Designing a minibinder against GreA

How does a small helical protein grip a surface where oily side chains lie right beside charged ones? Covering a hydrophobic group is usually favorable, but taking water away from a charge is costly unless a partner is supplied. That is the problem posed by this site on GreA, a bacterial transcription elongation factor.

Here is the target sequence: MHNTNNGEVILTKEGLRKLKEKIRYLEVVKRKEIQKDIKRALEYGDISENAEYNIALEAQRMNEINIVRLKQRLSNAKVVDKECCSEGIGIGTTLKLKNLDSQEEVEYIFVPDDQIDFTQHKISINSPLGQAFLGHQEGDKVEIEVPIGILRYSILKIIK

And here is the starting binder, 64 residues arranged in three helices: GSPSPKSKKILEELGKAMKVGIDAGAPVDHIIDLVEEKYEKVPPSDHAAFRVFFALLRALRKMQ

Computed backbone of the complex, before any changes:
Amino acid sequence: MHNTNNGEVILTKEGLRKLKEKIRYLEVVKRKEIQKDIKRALEYGDISENAEYNIALEAQRMNEINIVRLKQRLSNAKVVDKECCSEGIGIGTTLKLKNLDSQEEVEYIFVPDDQIDFTQHKISINSPLGQAFLGHQEGDKVEIEVPIGILRYSILKIIK
Amino acid sequence: GSPSPKSKKILEELGKAMKVGIDAGAPVDHIIDLVEEKYEKVPPSDHAAFRVFFALLRALRKMQ
Repeated sequence: MHNTNNGEVILTKEGLRKLKEKIRYLEVVKRKEIQKDIKRALEYGDISENAEYNIALEAQRMNEINIVRLKQRLSNAKVVDKECCSEGIGIGTTLKLKNLDSQEEVEYIFVPDDQIDFTQHKISINSPLGQAFLGHQEGDKVEIEVPIGILRYSILKIIK
Repeated sequence: GSPSPKSKKILEELGKAMKVGIDAGAPVDHIIDLVEEKYEKVPPSDHAAFRVFFALLRALRKMQ
């Protein structure tokens, strides 16, 4: 199949299980709870007291949006084994970088998508940043086009 | 009024984490996940403080 990087999500087996469980929860438990909330709001019969009804309708819309988002994530999921071996930059790699515009030094740790944690600088290998650094070595300068503009980095260190 | 000290810390951490994700070029879907996670940890009385983050999410979605 084609290597497109659009929407591809890399998950562990546990991450895939959790994603499926979340979708089922939203479809079975949460949807049903929201439907009960809508029914209860209508049974009061007072159309001018519609705040509870409108809140329930908004919760319904949000729940359906999240089901669609997560199902799309599931359809784009690629499962890796408990360990992932690669020859270069890949899952488990830490990159020390220098942002050439701000002069800030940052570290990023490449992880499967179910382990993404921006507070710990854990990002997806399939992110634009991860894809841009494939095949590069320490000292290289890389430009990355992202929605907010162009990111410019130099590679200070690659740690496996 | 103003958010509780606990909520303020969560909001500060959200801002820092959001910057990391944006600077890494993360898909907006993952930034949405981050914001929703922090939103659920904050009591409803402090949810108004998330308006700036939702505005930023709207801007990010329009860029894609």

All the structures and binding changes that follow are computed predictions, and none has been observed in an experiment. Every mutation is in the binder, and each variant is built from and compared with the working design, meaning the best one so far.

We begin with K19I, in the first helix, and predicted binding deteriorates sharply. The original lysine has no steady contact with the target, yet with isoleucine the binder cannot be placed with any confidence. The contacts do not explain this. Perhaps the binder's own helix suffers when a charged residue gives way to a greasy, branched one.

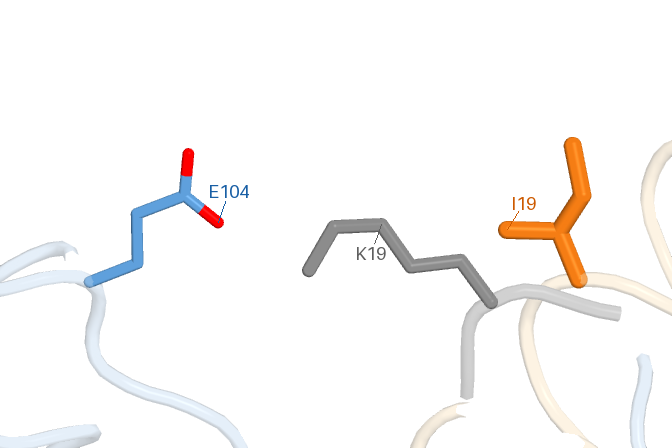
The binder's K19I is shown with target E104, the old side chain in gray, the new one in orange and the target in blue. Only one of the repeated predictions is pictured each time, with dashes for its possible hydrogen bonds; the text counts only contacts that most of the models share.

The V20W variant, one position along, is expected to bind more weakly than the working design. Valine rests against target F118 and H121. Tryptophan keeps those neighbors and reaches target V106 and Y108, while binder F54 picks up target M62. So touching more of the target is no guarantee of improvement, and the bulky ring may simply fit less comfortably.

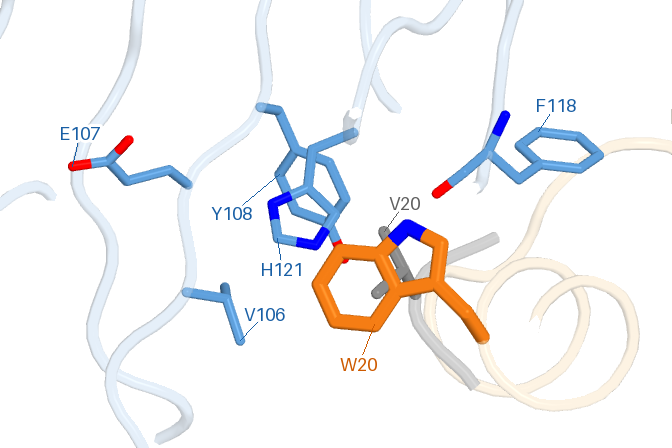
V20W is shown among target V106, E107, Y108, F118 and H121.

For D29E, in the second helix, the predicted change in binding is essentially none. Aspartate forms salt bridges with target R69 and R73, along with a backbone hydrogen bond to R69. The longer glutamate retains only the bridge to R69, which suggests that an acid here has some freedom in its geometry. We stay with aspartate.

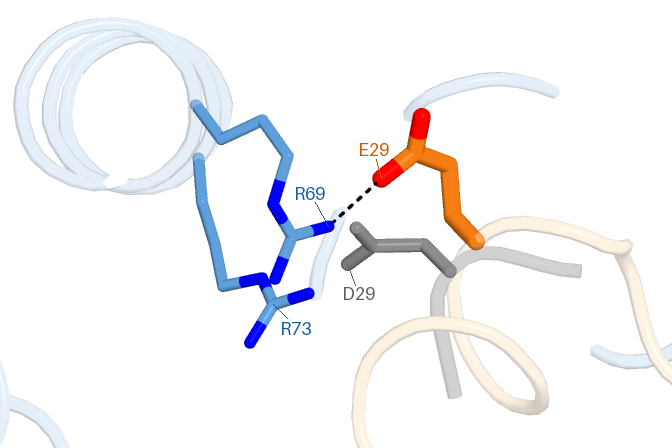
D29E is shown beside target R69 and R73.

If the binder takes D29A instead, the complex is predicted to be less stable. Alanine only grazes target R69 and R73, and has no charge to offer them. Taken together with glutamate, this points to negative charge as the useful feature of the position.

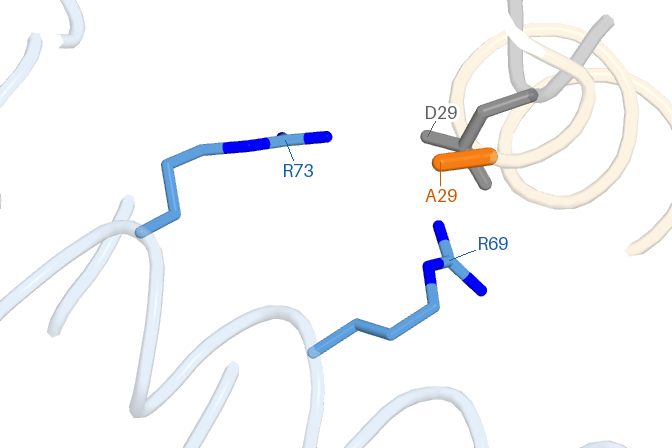
D29A is shown beside target R69 and R73.

Back in the first helix, the computed affinity of G21A comes out ahead. Glycine hardly reaches target F118, whereas alanine's methyl group sits against it, and binder H30 also gains a hydrogen bond to target D113. The methyl plausibly fills a small gap, and alanine generally supports a helix better than glycine does. G21A joins the working design.

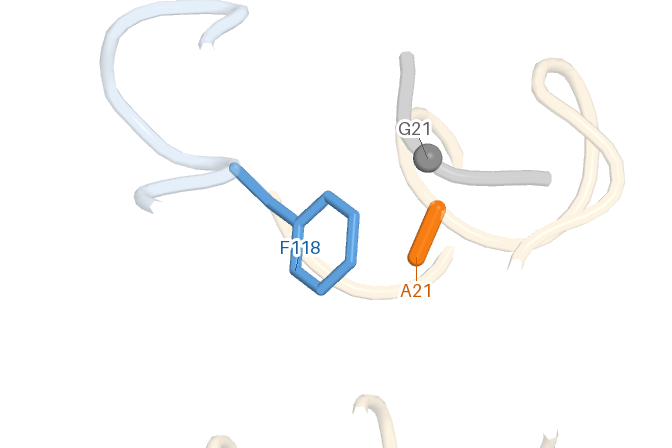
G21A is shown next to target F118.

After D33I, in the second helix, predicted binding deteriorates greatly. Like binder D29 one turn earlier, this aspartate pairs with target R69 and R73. The isoleucine variant has no reliable placement, so we cannot read its contacts, but a likely cost is leaving those arginines facing hydrocarbon where they had a carboxylate.

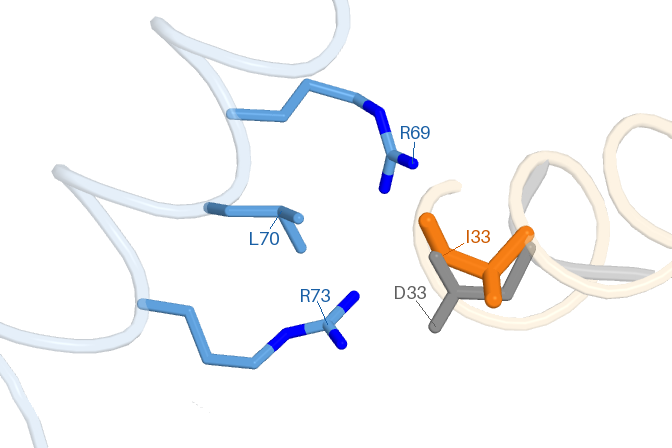
D33I, laid onto the earlier design's pose, is shown with target R69, L70 and R73.

A variant combining P27K, in the loop after the first helix, with M63L, in the third helix, is expected to bind more strongly. Proline has no lasting contact, while lysine donates a hydrogen bond to the backbone of target E8. Leucine lies against target P147 just as methionine does, and binder A17 gains contact with target T119. The new hydrogen bond is a tempting explanation, but the mutations arrive together and we cannot divide the credit. Both are carried forward.

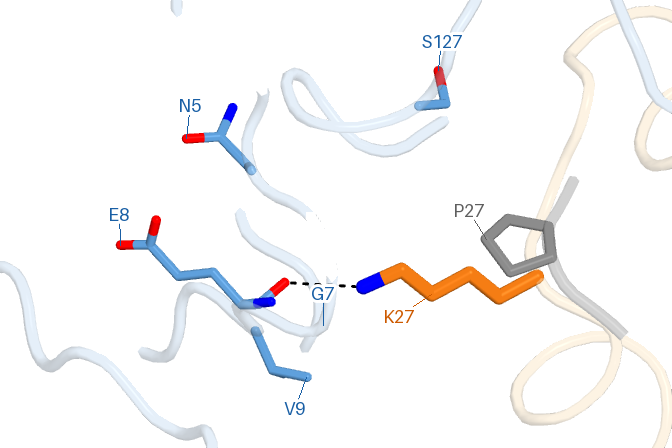
P27K is shown with target N5, G7, E8, V9 and S127.

For D23F in the first helix together with H30N in the second, the prediction is a decrease in binding. The aspartate only skims a largely hydrophobic patch, and phenylalanine settles there against target I148 and L151. Asparagine keeps histidine's contacts with target I116 and F118 but loses D113, and binder A17 parts from target T119. Either mutation could be responsible.

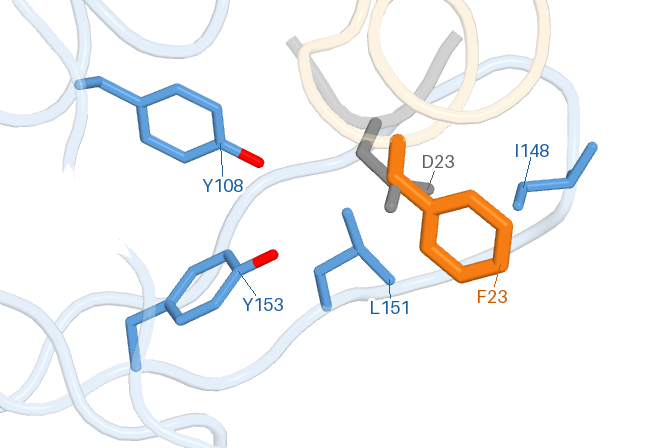
D23F is shown with target Y108, I148, L151 and Y153.

Suppose the binder acquires A21L in the first helix and E36T in the second: the modelled complex becomes far less stable. In the working design, alanine fits against target F118, and the glutamate has a hydrogen bond to target N66 and a salt bridge with R69. No convincing arrangement emerges for the variant. Leucine may crowd the ring, threonine may sacrifice those polar links, or both may matter.

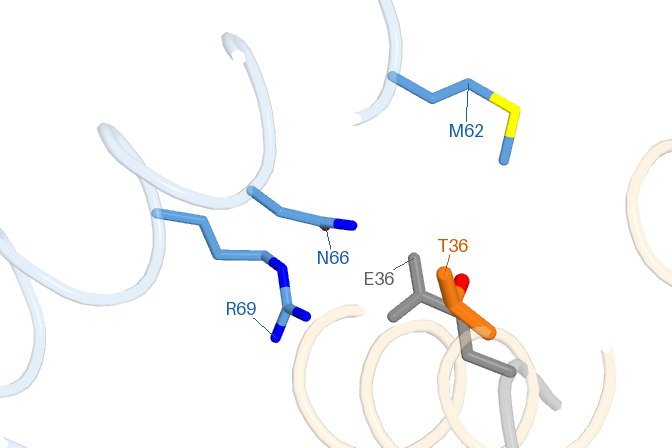
E36T, laid onto the earlier design's pose, is shown with target M62, N66 and R69.

The predicted affinity of K38V, in the second helix, comes out far behind. Lysine merely brushes target T119, and valine has no steady partner, so the contacts say little about a loss this large. Valine is a poor helix former, and the damage may lie within the binder itself.

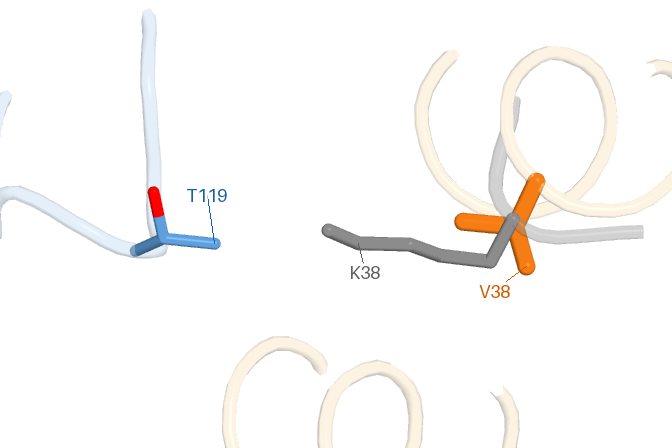
K38V is shown near target T119.

With K27S in the loop and L63K in the third helix, predicted binding deteriorates. The short serine loses the hydrogen bond to the backbone of target E8, and the new lysine scarcely meets target P147, where leucine lies snugly. Binder A17 also loses target T119, and binder E36 its hydrogen bond to target N66. Both mutated sites give something up, so we cannot assign the loss to either alone.

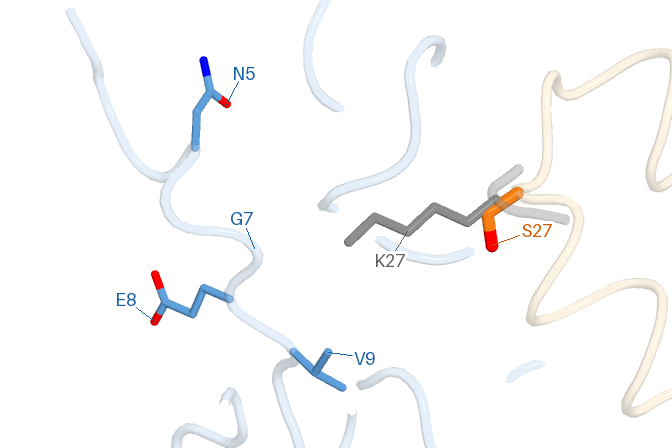
K27S is shown with target N5, G7, E8 and V9.

The H30K variant, in the second helix, is expected to bind much more weakly. Lysine preserves histidine's packing against target I116 and F118, and even forms a salt bridge with D113. But it also brings a positive charge close to target R73, and binder D29 loses its bridge to that arginine. Disturbing this charge network apparently outweighs the contacts gained, which include a bridge from binder E36 to the target's own K30.

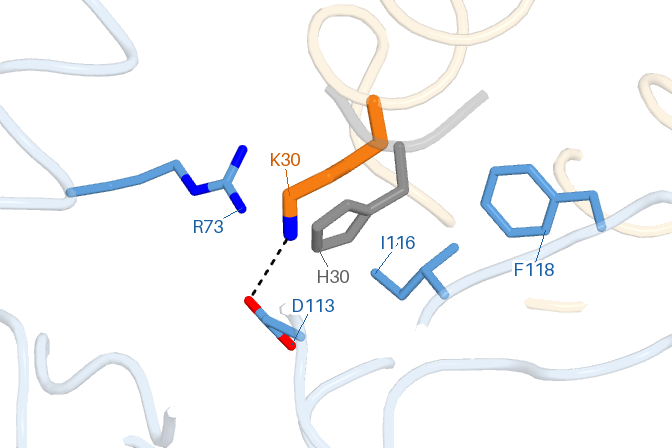
H30K is shown among target R73, D113, I116 and F118.

For H30F, at the same position, the prediction is an increase in binding. Phenylalanine keeps histidine's contacts with target D113, I116 and F118, and extends to V9 and R73. A larger, uncharged ring seems to suit this mixed pocket, since it can cover the hydrophobic groups and lie beside the arginine without repelling it. That reading also fits the lysine and asparagine variants. H30F enters the working design.

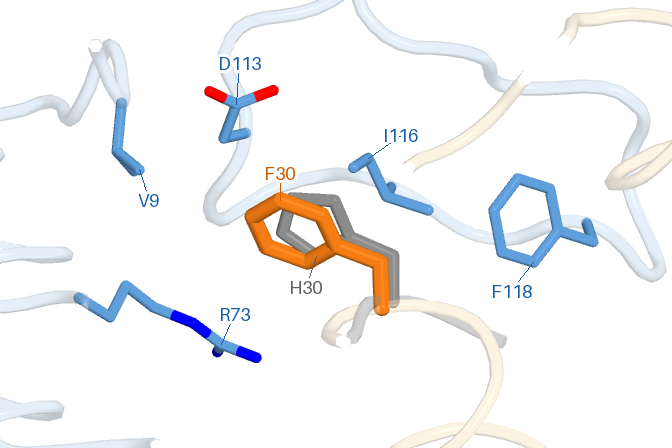
H30F is shown among target V9, R73, D113, I116 and F118.

If the binder now acquires A24W, near the end of the first helix, the complex is predicted to be far less stable. Alanine nestles against target I123 and L129, so closely that its backbone forms a hydrogen bond with that of L129. With tryptophan, the binder's position becomes uncertain. Most likely there is no room for so large a ring where the chains meet this tightly.

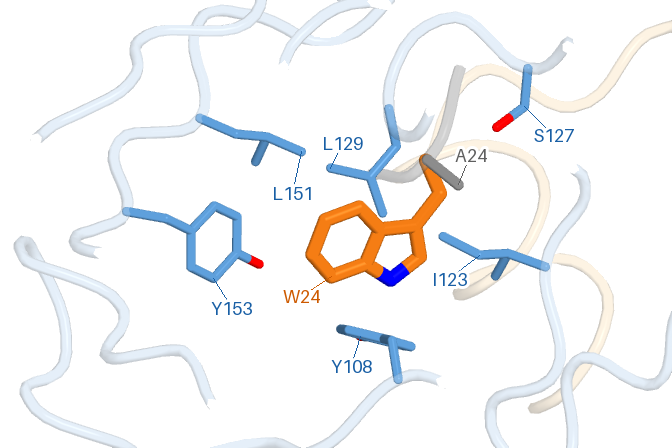
A24W is shown with target Y108, I123, S127, L129, L151 and Y153.

The computed affinity of K27T, in the loop, falls far behind. In the working design, this lysine lies against target N6 and makes hydrogen bonds to the backbone of N6 and E8. The threonine variant yields no trustworthy complex. This time the position changes alone, which supports the idea that lysine's long reach and terminal amino group matter.

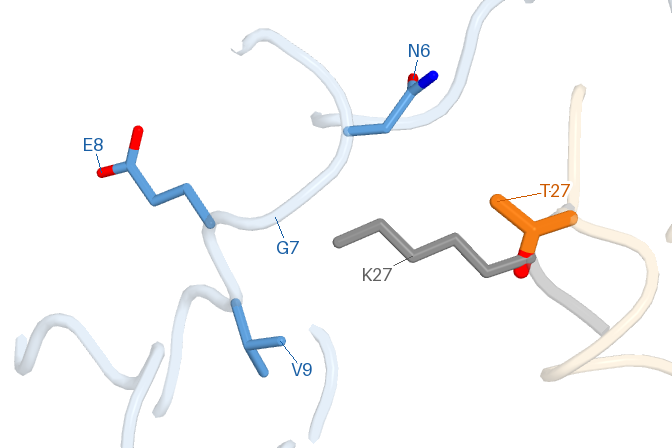
K27T, laid onto the earlier design's pose, is shown with target N6, G7, E8 and V9.

After L60I, in the third helix, predicted binding remains comparable. Leucine makes only glancing contact with target I148, and isoleucine has no consistent contact at all. There seems to be little at stake at the interface here, and we keep leucine.

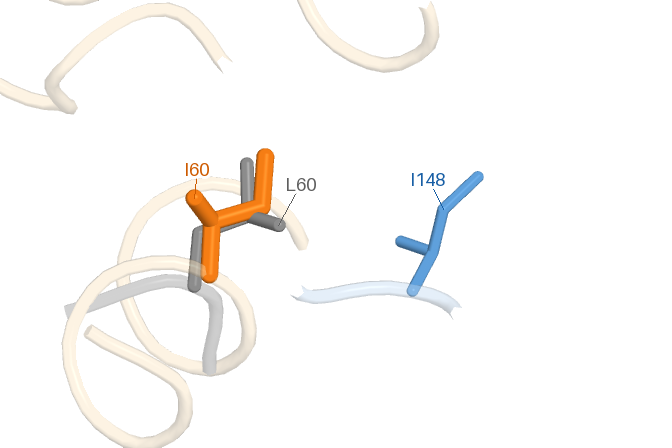
L60I is shown near target I148.

The L63I variant, a turn further on, is expected to bind on par with the working design. Either isomer rests against target P147, suggesting that this contact tolerates different hydrophobic shapes. A salt bridge from binder E40 to target K30 disappears without evident cost. Again, leucine stays.

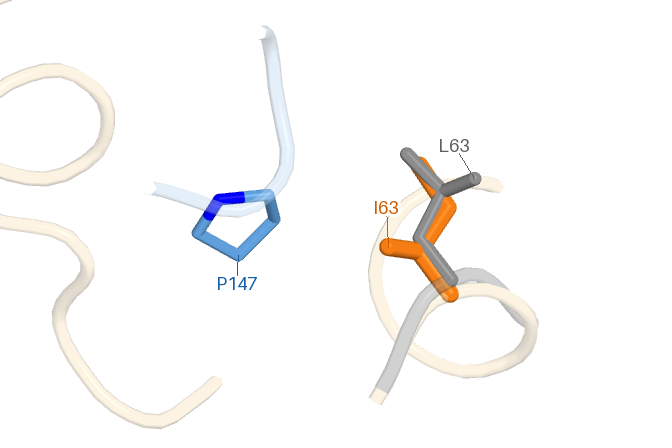
L63I is shown next to target P147.

For A21S with A24V, both in the first helix, the prediction is a large decrease in binding. Serine still meets target F118. Valine keeps alanine's contacts with target I123 and L129, including the backbone hydrogen bond, and adds Y108. The losses appear elsewhere: binder A17 and V20 leave target T119 and Y108 respectively, and binder K27 loses its hydrogen bond to target E8. Extra bulk or a poorly placed hydroxyl may shift the helix, though we cannot separate the two mutations.

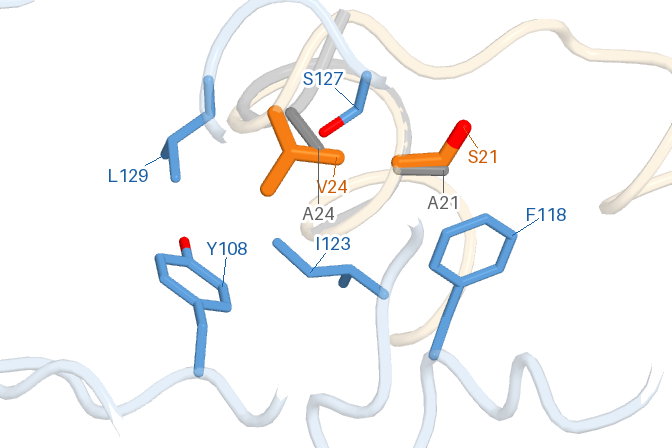
A24V and A21S are shown with target Y108, F118, I123, S127 and L129.

The best design overall therefore carries G21A, P27K, H30F and M63L. It is predicted to bind far better than the starting binder, and its interface is modelled with confidence.

Here is its sequence: GSPSPKSKKILEELGKAMKVAIDAGAKVDFIIDLVEEKYEKVPPSDHAAFRVFFALLRALRKLQ

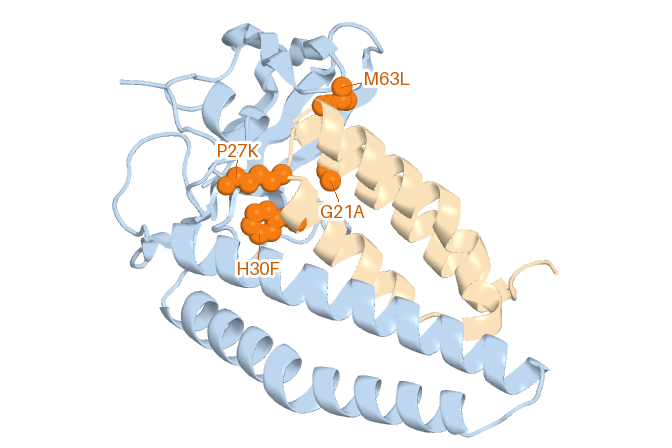
The whole final complex is shown with the target in pale blue, the binder in pale orange and the side chains that differ from the start as orange spheres.

So what does GreA want from a binder? The predictions favor a close hydrophobic fit around target F118, supplied by binder A17, V20, A21, A26, F30 and L34. They favor alanine at binder positions 21 and 24, where the first helix presses against the target, and an uncharged aromatic ring at position 30. Opposite target R69 and R73 they favor acids at binder positions 29 and 33, with either length accepted at 29 and binder E36 extending the network. At the edges, they favor a lysine at binder position 27 to reach the target's backbone, and a hydrophobic side chain at 63 to rest on target P147.

The same predictions argue against bulky rings at binder positions 20 and 24, against removing the acids that face the arginines, and against a positive charge at binder position 30. They also warn against replacing binder K19 or K38 with a branched hydrophobic residue, even though neither lysine has much direct contact with the target.